# Engineering an antibody Fv against a methyltransferase domain protein

The binder covers a patch of helix, strand and loop on a methyltransferase domain-containing protein from unclassified Acidobacteriota. A nonpolar loop carrying leucine, proline and tryptophan lies among acidic and basic side chains. Binding has not been measured: all structures and outcomes here are computed predictions.

Target: MLTNDDKRFFDEEKSLHEEKYLAGTNPRQQSGFGRDERDWERFRRPVAAPVEKDGTFLDVGCANGLLMESVVCWAAERGHSIEPYGLDISEKLAEIARQRLPPWRDRIFIGNALLWEPPSTFDFVRTEMVYVPNRRRQEYLERLLERVVAPGGRLIVCSYGSSRPEGARAESLVEEIQDWGLPVDGIHDVVSAEHGFVITRVISVAR

Starting antibody Fv: VH: EVQLVESGGGLVQPGGSLRLSCAASGFTISNSYIHWVRQAPGKGLEWVAATFPSRNEITYADSVKGRFTISADTSKNTAYLQMNSLRAEDTAVYYCARGYGSGDDDKAYWGQGTLVTVSS VL: DIQMTQSPSSLSASVGDRVTITCRASQSISIFVAWYQQKPGKAPKLLIYSAASLQSGVPSRFSGSRSGTDFTLTISSLQPEDFATYYCQQYYDLWTFGQGTKVEIK

Residues are numbered sequentially along each chain. The prefixes H: and L: mark the binder's heavy and light chains, and residues without a prefix belong to the target.

At the start, L:F32 rests against loop residues L101, P103 and W104, with L:Y91 on P103 and L:Y92 on P102. L:I31 meets E69, V72, C73 and W104, while L:S30 hydrogen-bonds to E69. H:R55 forms a salt bridge with the target's D106, and CDR-H3 reaches E83, W104 and R107. Each mutant is made from, and compared with, the best design so far, called the reference.

## Mutant 1

For L:A52L + L:S53T, predicted binding to the target is higher. In CDR-L2, the alanine only grazes A76, whereas leucine reaches helix residues C73 and E77. Threonine keeps the serine's contact with S81. Fuller packing on the helix plausibly outweighs the loss of H:D106 packing against R107 and of the L:L54 backbone hydrogen bond to S81, although neither mutation is tested alone. Both pass into the new reference.

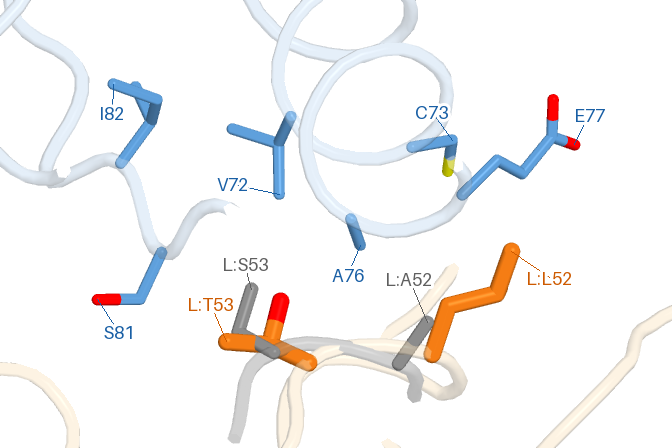
L:A52L + L:S53T beside C73, A76, E77 and S81, with old side chains gray, new ones orange and target residues blue. Dashes in these pictures mark polar contacts in a single prediction; the description keeps to bonds found in a majority of the models.

## Mutant 2

Within the binder, the H:D104E + L:T53W change sharply decreases its predicted affinity for the target. In the reference, H:D104 of CDR-H3 brushes R107 and L:T53 lies against S81. The mutant cannot be placed reliably on the target. Tryptophan may be too bulky beside the strand, but the longer acid could also contribute.

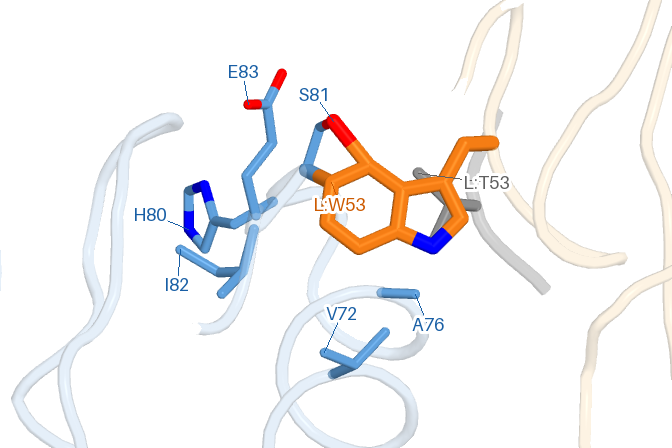
L:T53W near A76, H80, S81 and E83.

## Mutant 3

The computed outcome of H:Y100I + H:D106W + L:Y92V for engagement of the target is essentially no change. In CDR-H3, isoleucine gives up the tyrosine's packing on P103 and W104 and its hydrogen bond to the P103 backbone. Tryptophan trades a salt bridge with R107 for a hydrogen bond to E83 and packing on E83, W104 and R107. Valine, in CDR-L3, still meets P102.

Elsewhere, L:Y49 gains a hydrogen bond to E83, while L:I31 leaves E69 and L:L52 leaves E77. Gains and losses may cancel, and the reference stays.

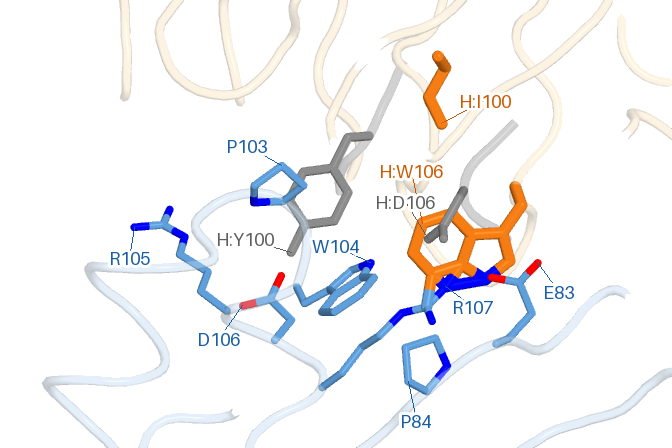
H:Y100I + H:D106W with E83, P103, W104 and R107.

## Mutant 4

For H:Y100E + L:S30D + L:Y92K, modelled binding to the target is far lower. The original residues engage P103 and W104, E69, and P102, respectively, and no dependable complex emerges with charges in their place. Repulsion between L:D30 and E69 is a reasonable suspect, though charges beside the nonpolar loop may also be costly.

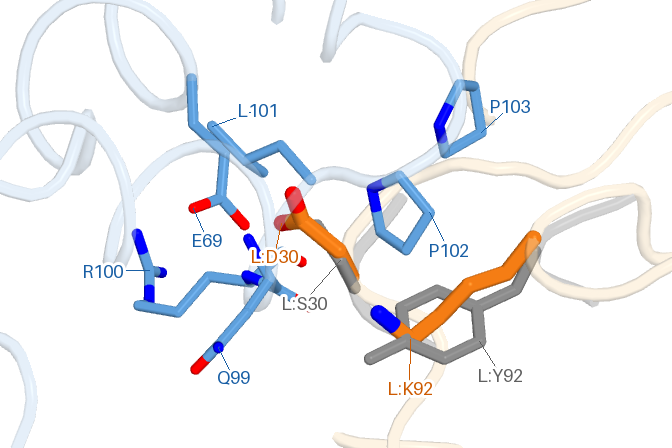
L:S30D + L:Y92K laid onto the reference pose, near E69, Q99 and P102.

## Mutant 5

Within the binder, the L:L52Q + L:Y92M change is predicted to decrease its affinity for the target. Glutamine only skims C73, A76 and E77, losing the leucine's packing, while methionine preserves contact with P102. L:Y49 gains a hydrogen bond to E83, but H:R55 approaches the similarly charged R105. The looser fit of a polar side chain on the helix may explain part of the loss.

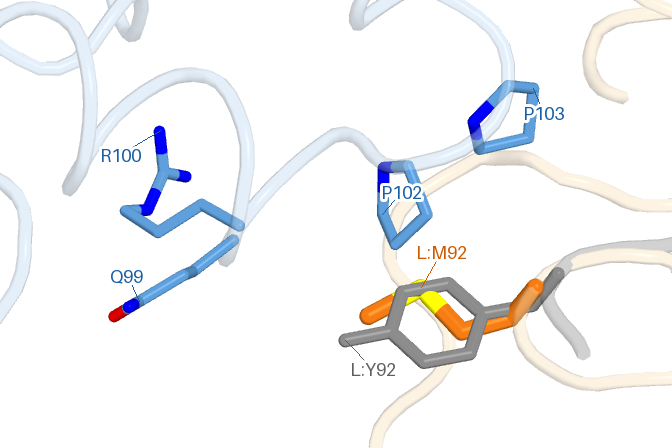
L:Y92M beside Q99, R100, P102 and P103.

## Mutant 6

The expected outcome of L:F32P + L:L52I for engagement of the target is a large loss. Proline removes the CDR-L1 ring that covers L101, P103 and W104 and constrains the backbone. Isoleucine moves the branch point of the side chain facing C73 and E77. The mutant's position is uncertain, and the two effects cannot be separated.

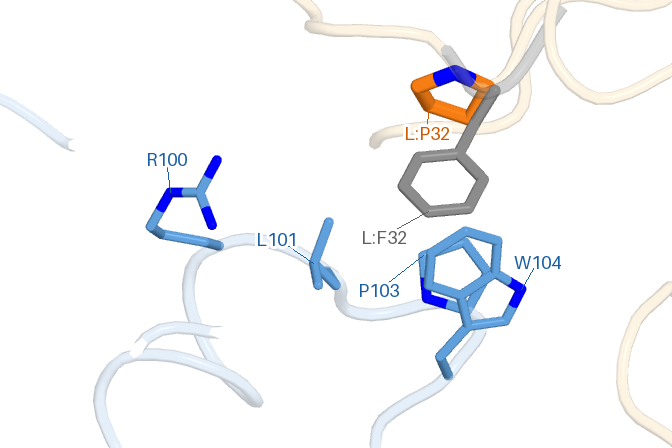
L:F32P superimposed on the reference pose, with L101, P103 and W104.

## Mutant 7

For H:R55K + H:G101A + L:S30N, predicted binding is much lower. In the reference, H:R55 of CDR-H2 pairs with the target's D106, H:G101 lightly touches that same aspartate, and L:S30 bonds to E69. The mutations look conservative, yet they yield no trustworthy binding arrangement. Lost glycine flexibility or a poorer fit at either acid could be responsible.

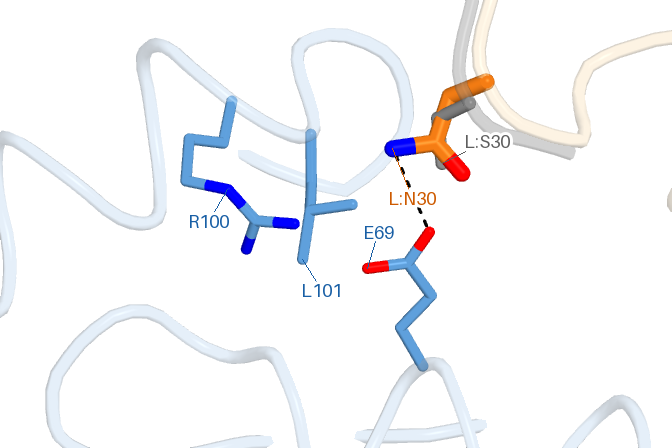
L:S30N near E69, R100 and L101.

## Mutant 8

Within the binder, the L:F32L change greatly decreases its computed affinity for the target. This mutation alone leaves the binder without a well-defined position. Leucine is still hydrophobic, so the surface formed by L101, P103 and W104 appears to require something more specific, probably the size and flat shape of phenylalanine.

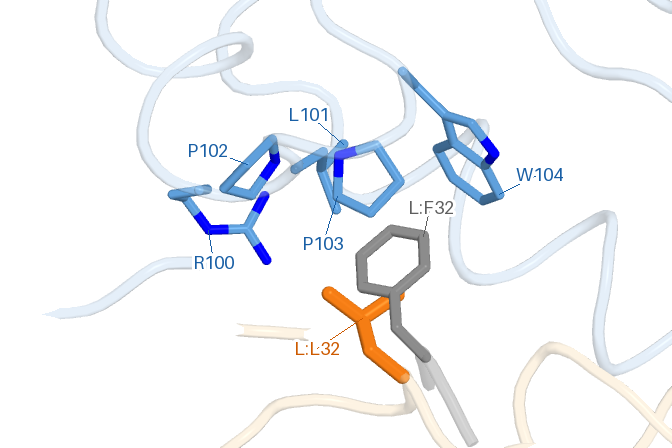
L:F32L laid onto the reference pose, facing L101, P103 and W104.

## Mutant 9

The predicted outcome of H:Y100L for engagement of the target is an improvement. Tyrosine lies against P103 and W104 and hydrogen-bonds to the P103 backbone, whereas leucine just grazes P103. H:R55 also comes close to the positive R105. These contacts do not explain the gain, but they suggest that the tyrosine's interactions are dispensable. H:Y100L joins the reference.

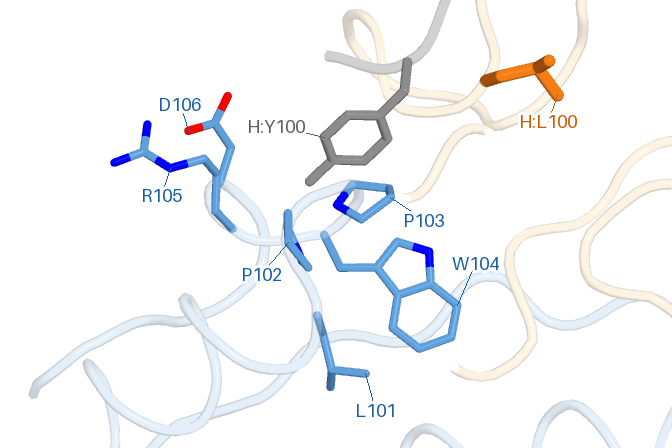
H:Y100L beside P103, W104 and R105.

## Mutant 10

For H:D105E + L:F32M, binding to the target is expected to be far lower. H:D105 has only marginal contact with E83 and R107, while L:F32 sits directly on the target loop. No reliable new contacts can be assigned. By analogy with mutant 8, losing the ring is the likelier cause, although the glutamate may add to it.

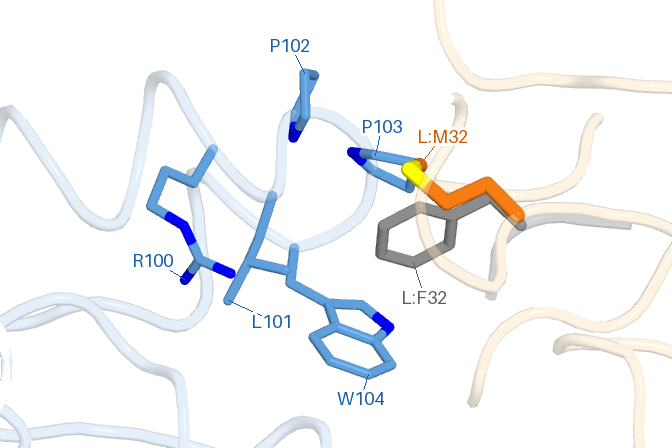
L:F32M overlaid on the reference pose, with L101, P103 and W104.

## Mutant 11

Within the binder, the H:R55S + H:A108G + L:L52A change decreases its modelled affinity. Serine forfeits the salt bridge to the target's D106, and alanine withdraws from C73 and E77 to a faint contact with A76. Position H:108 makes no lasting contact in either form.

In addition, H:D106 loses its salt bridge to R107, H:K107 nears that same positive residue, and L:I31 leaves C73. A new hydrogen bond from L:Y49 to E83 apparently cannot offset the poorer packing and charge pairing.

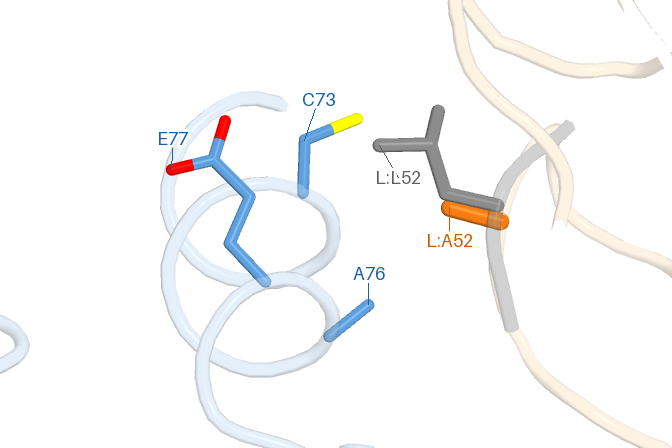
L:L52A opposite C73, A76 and E77.

## Mutant 12

The computed outcome of L:L52M for engagement of the target is no appreciable change. Methionine lies against C73 and E77 just as leucine does, suggesting that either nonpolar side chain has enough reach for this helix. The reference keeps leucine.

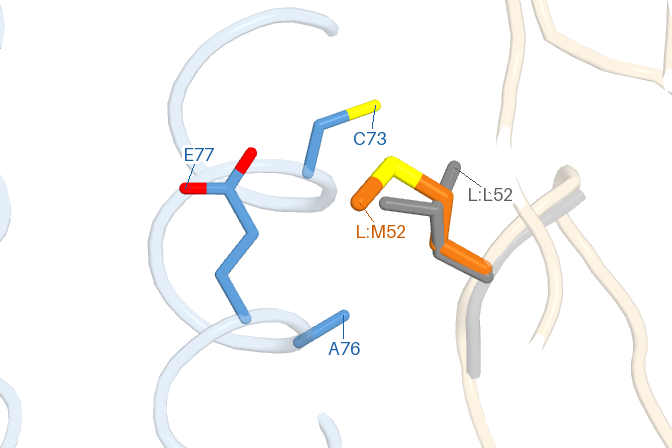
L:L52M opposite C73, A76 and E77.

## Mutant 13

For H:R55K + H:D106N + L:L52M, predicted binding to the target is higher. Lysine keeps the salt bridge to the target's D106 without the arginine's close approach to R105. Asparagine gives up the salt bridge to R107 and only brushes E83, W104 and R107. Methionine maintains the helix packing, and framework residue L:Y49 gains a hydrogen bond to E83.

Since L:L52M alone is about neutral, the heavy-chain mutations probably contribute, perhaps by easing repulsion on a surface of mixed charge. The result also suggests that lysine alone does not account for mutant 7. All three mutations enter the reference.

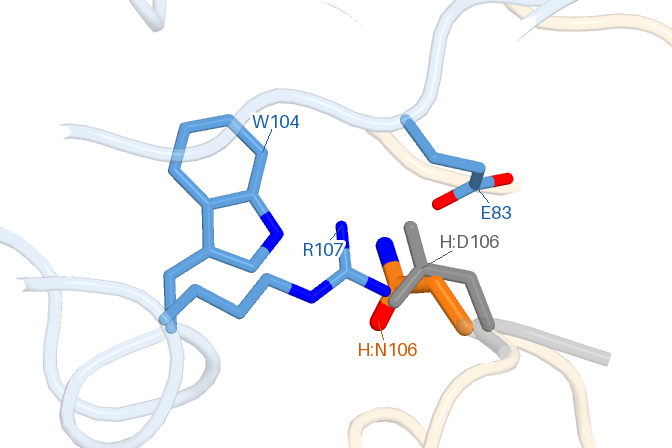
H:D106N with E83, W104 and R107.

## Mutant 14

Within the binder, the H:F52L + H:N106S + L:M52A change is predicted to decrease its affinity steeply. Position H:52 has no persistent target contact before or after, and serine gains a hydrogen bond to E83. Alanine again abandons C73 and E77 and scarcely reaches A76. The lost packing echoes mutant 11, although it may not explain the whole of so large a drop.

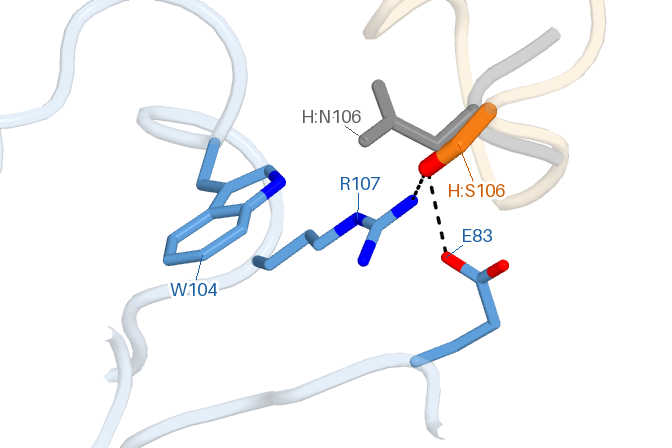
H:N106S with E83, W104 and R107.

## Mutant 15

The modelled outcome of H:Y33Q + L:I31F for engagement of the target is a severe loss. H:Y33, in CDR-H1, has no stable contact, whereas L:I31 fits among E69, V72, C73 and W104. The mutant has no convincing placement. A phenyl ring may overfill the space between helix and loop, but an indirect effect of H:Y33Q remains possible.

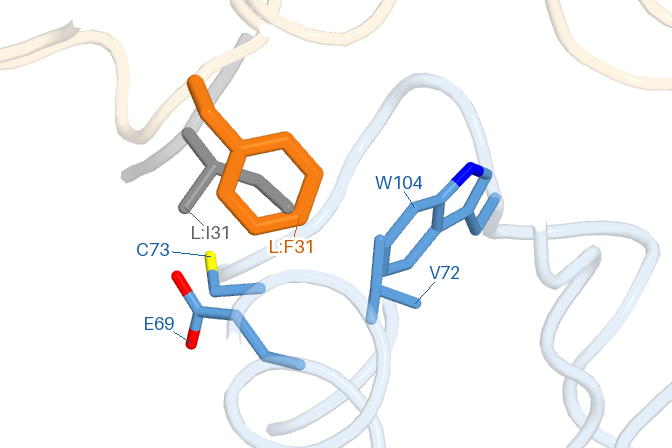
L:I31F among E69, V72, C73 and W104.

## Mutant 16

For L:T53W + L:Y91F + L:Y92E, computed binding is far lower. In the reference, L:T53 meets S81, L:Y91 meets P103, and L:Y92 rests on P102 while hydrogen-bonding to the Q99 backbone. The mutant complex is too uncertain to interpret. Sharing L:T53W with mutant 2 casts suspicion on that bulky residue, though removing a hydroxyl and placing an acid by the prolines may also matter.

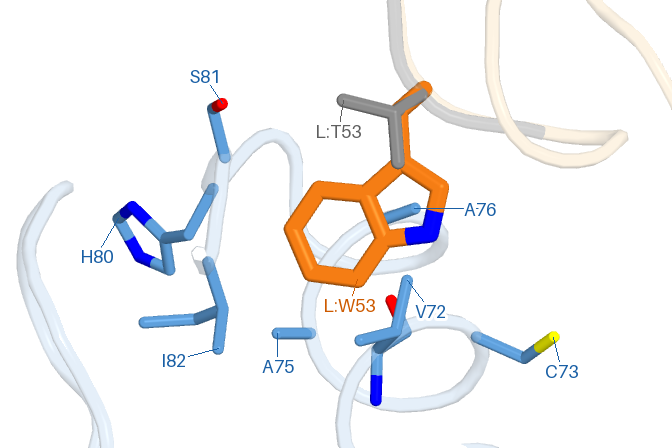
L:T53W laid onto the reference pose, near A76, H80 and S81.

## Mutant 17

Within the binder, the L:F32Y change strongly decreases its predicted affinity for the target. Tyrosine retains the ring that covers L101, P103 and W104 and adds only a hydroxyl, yet the binder can no longer be positioned with confidence. The site may lack room or a hydrogen-bond partner for that group. Together with mutant 8, this points to a close fit around phenylalanine.

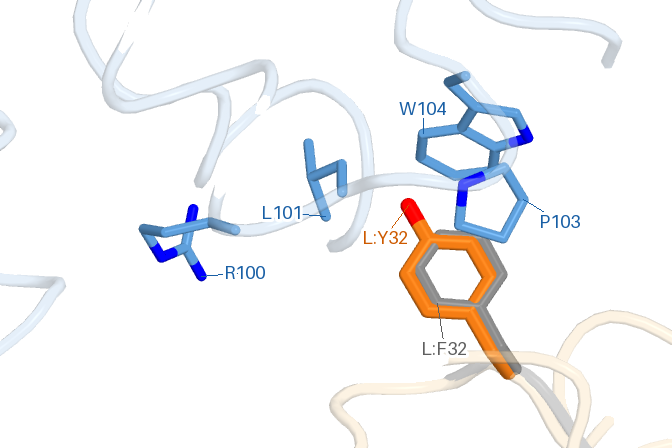
L:F32Y superimposed on the reference pose, with L101, P103 and W104.

## The final design and what the target favors

The best design is mutant 13, whose predicted binding is far better than that of the starting Fv and whose interface is modelled with confidence. Relative to the start, it carries H:R55K + H:Y100L + H:D106N + L:A52M + L:S53T.

Final Fv: VH: EVQLVESGGGLVQPGGSLRLSCAASGFTISNSYIHWVRQAPGKGLEWVAATFPSKNEITYADSVKGRFTISADTSKNTAYLQMNSLRAEDTAVYYCARGLGSGDDNKAYWGQGTLVTVSS VL: DIQMTQSPSSLSASVGDRVTITCRASQSISIFVAWYQQKPGKAPKLLIYSAMTLQSGVPSRFSGSRSGTDFTLTISSLQPEDFATYYCQQYYDLWTFGQGTKVEIK

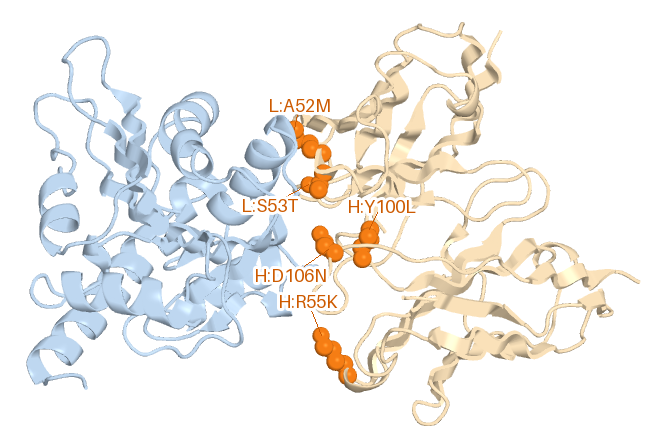
The whole final complex, with the target pale blue, the binder pale orange and side chains that differ from the start as orange spheres.

The predictions favor an interface carried mainly by the light chain. The clearest preference is phenylalanine at L:32, against L101, P103 and W104. Around it, the favored design keeps isoleucine at L:31 between helix and loop, serine at L:30 for E69, and tyrosines at L:91 and L:92 on the prolines, although these positions are varied only in combination. L:52 is best served by leucine or methionine reaching C73 and E77. Along the strand, a compact threonine at L:53 meets S81, and L:Y49 hydrogen-bonds to S81 and E83.

On the heavy chain, the predictions favor leucine over tyrosine at H:100. They also favor lysine at H:55, paired with the target's D106, in combination with a neutral asparagine at H:106.

The main thing to avoid is replacing L:F32, even with a close relative. On the weaker evidence of combined mutations, the predictions also disfavor short or polar residues at L:52, large aromatic rings at L:31 or L:53, and new charges at L:30, L:92 or H:100.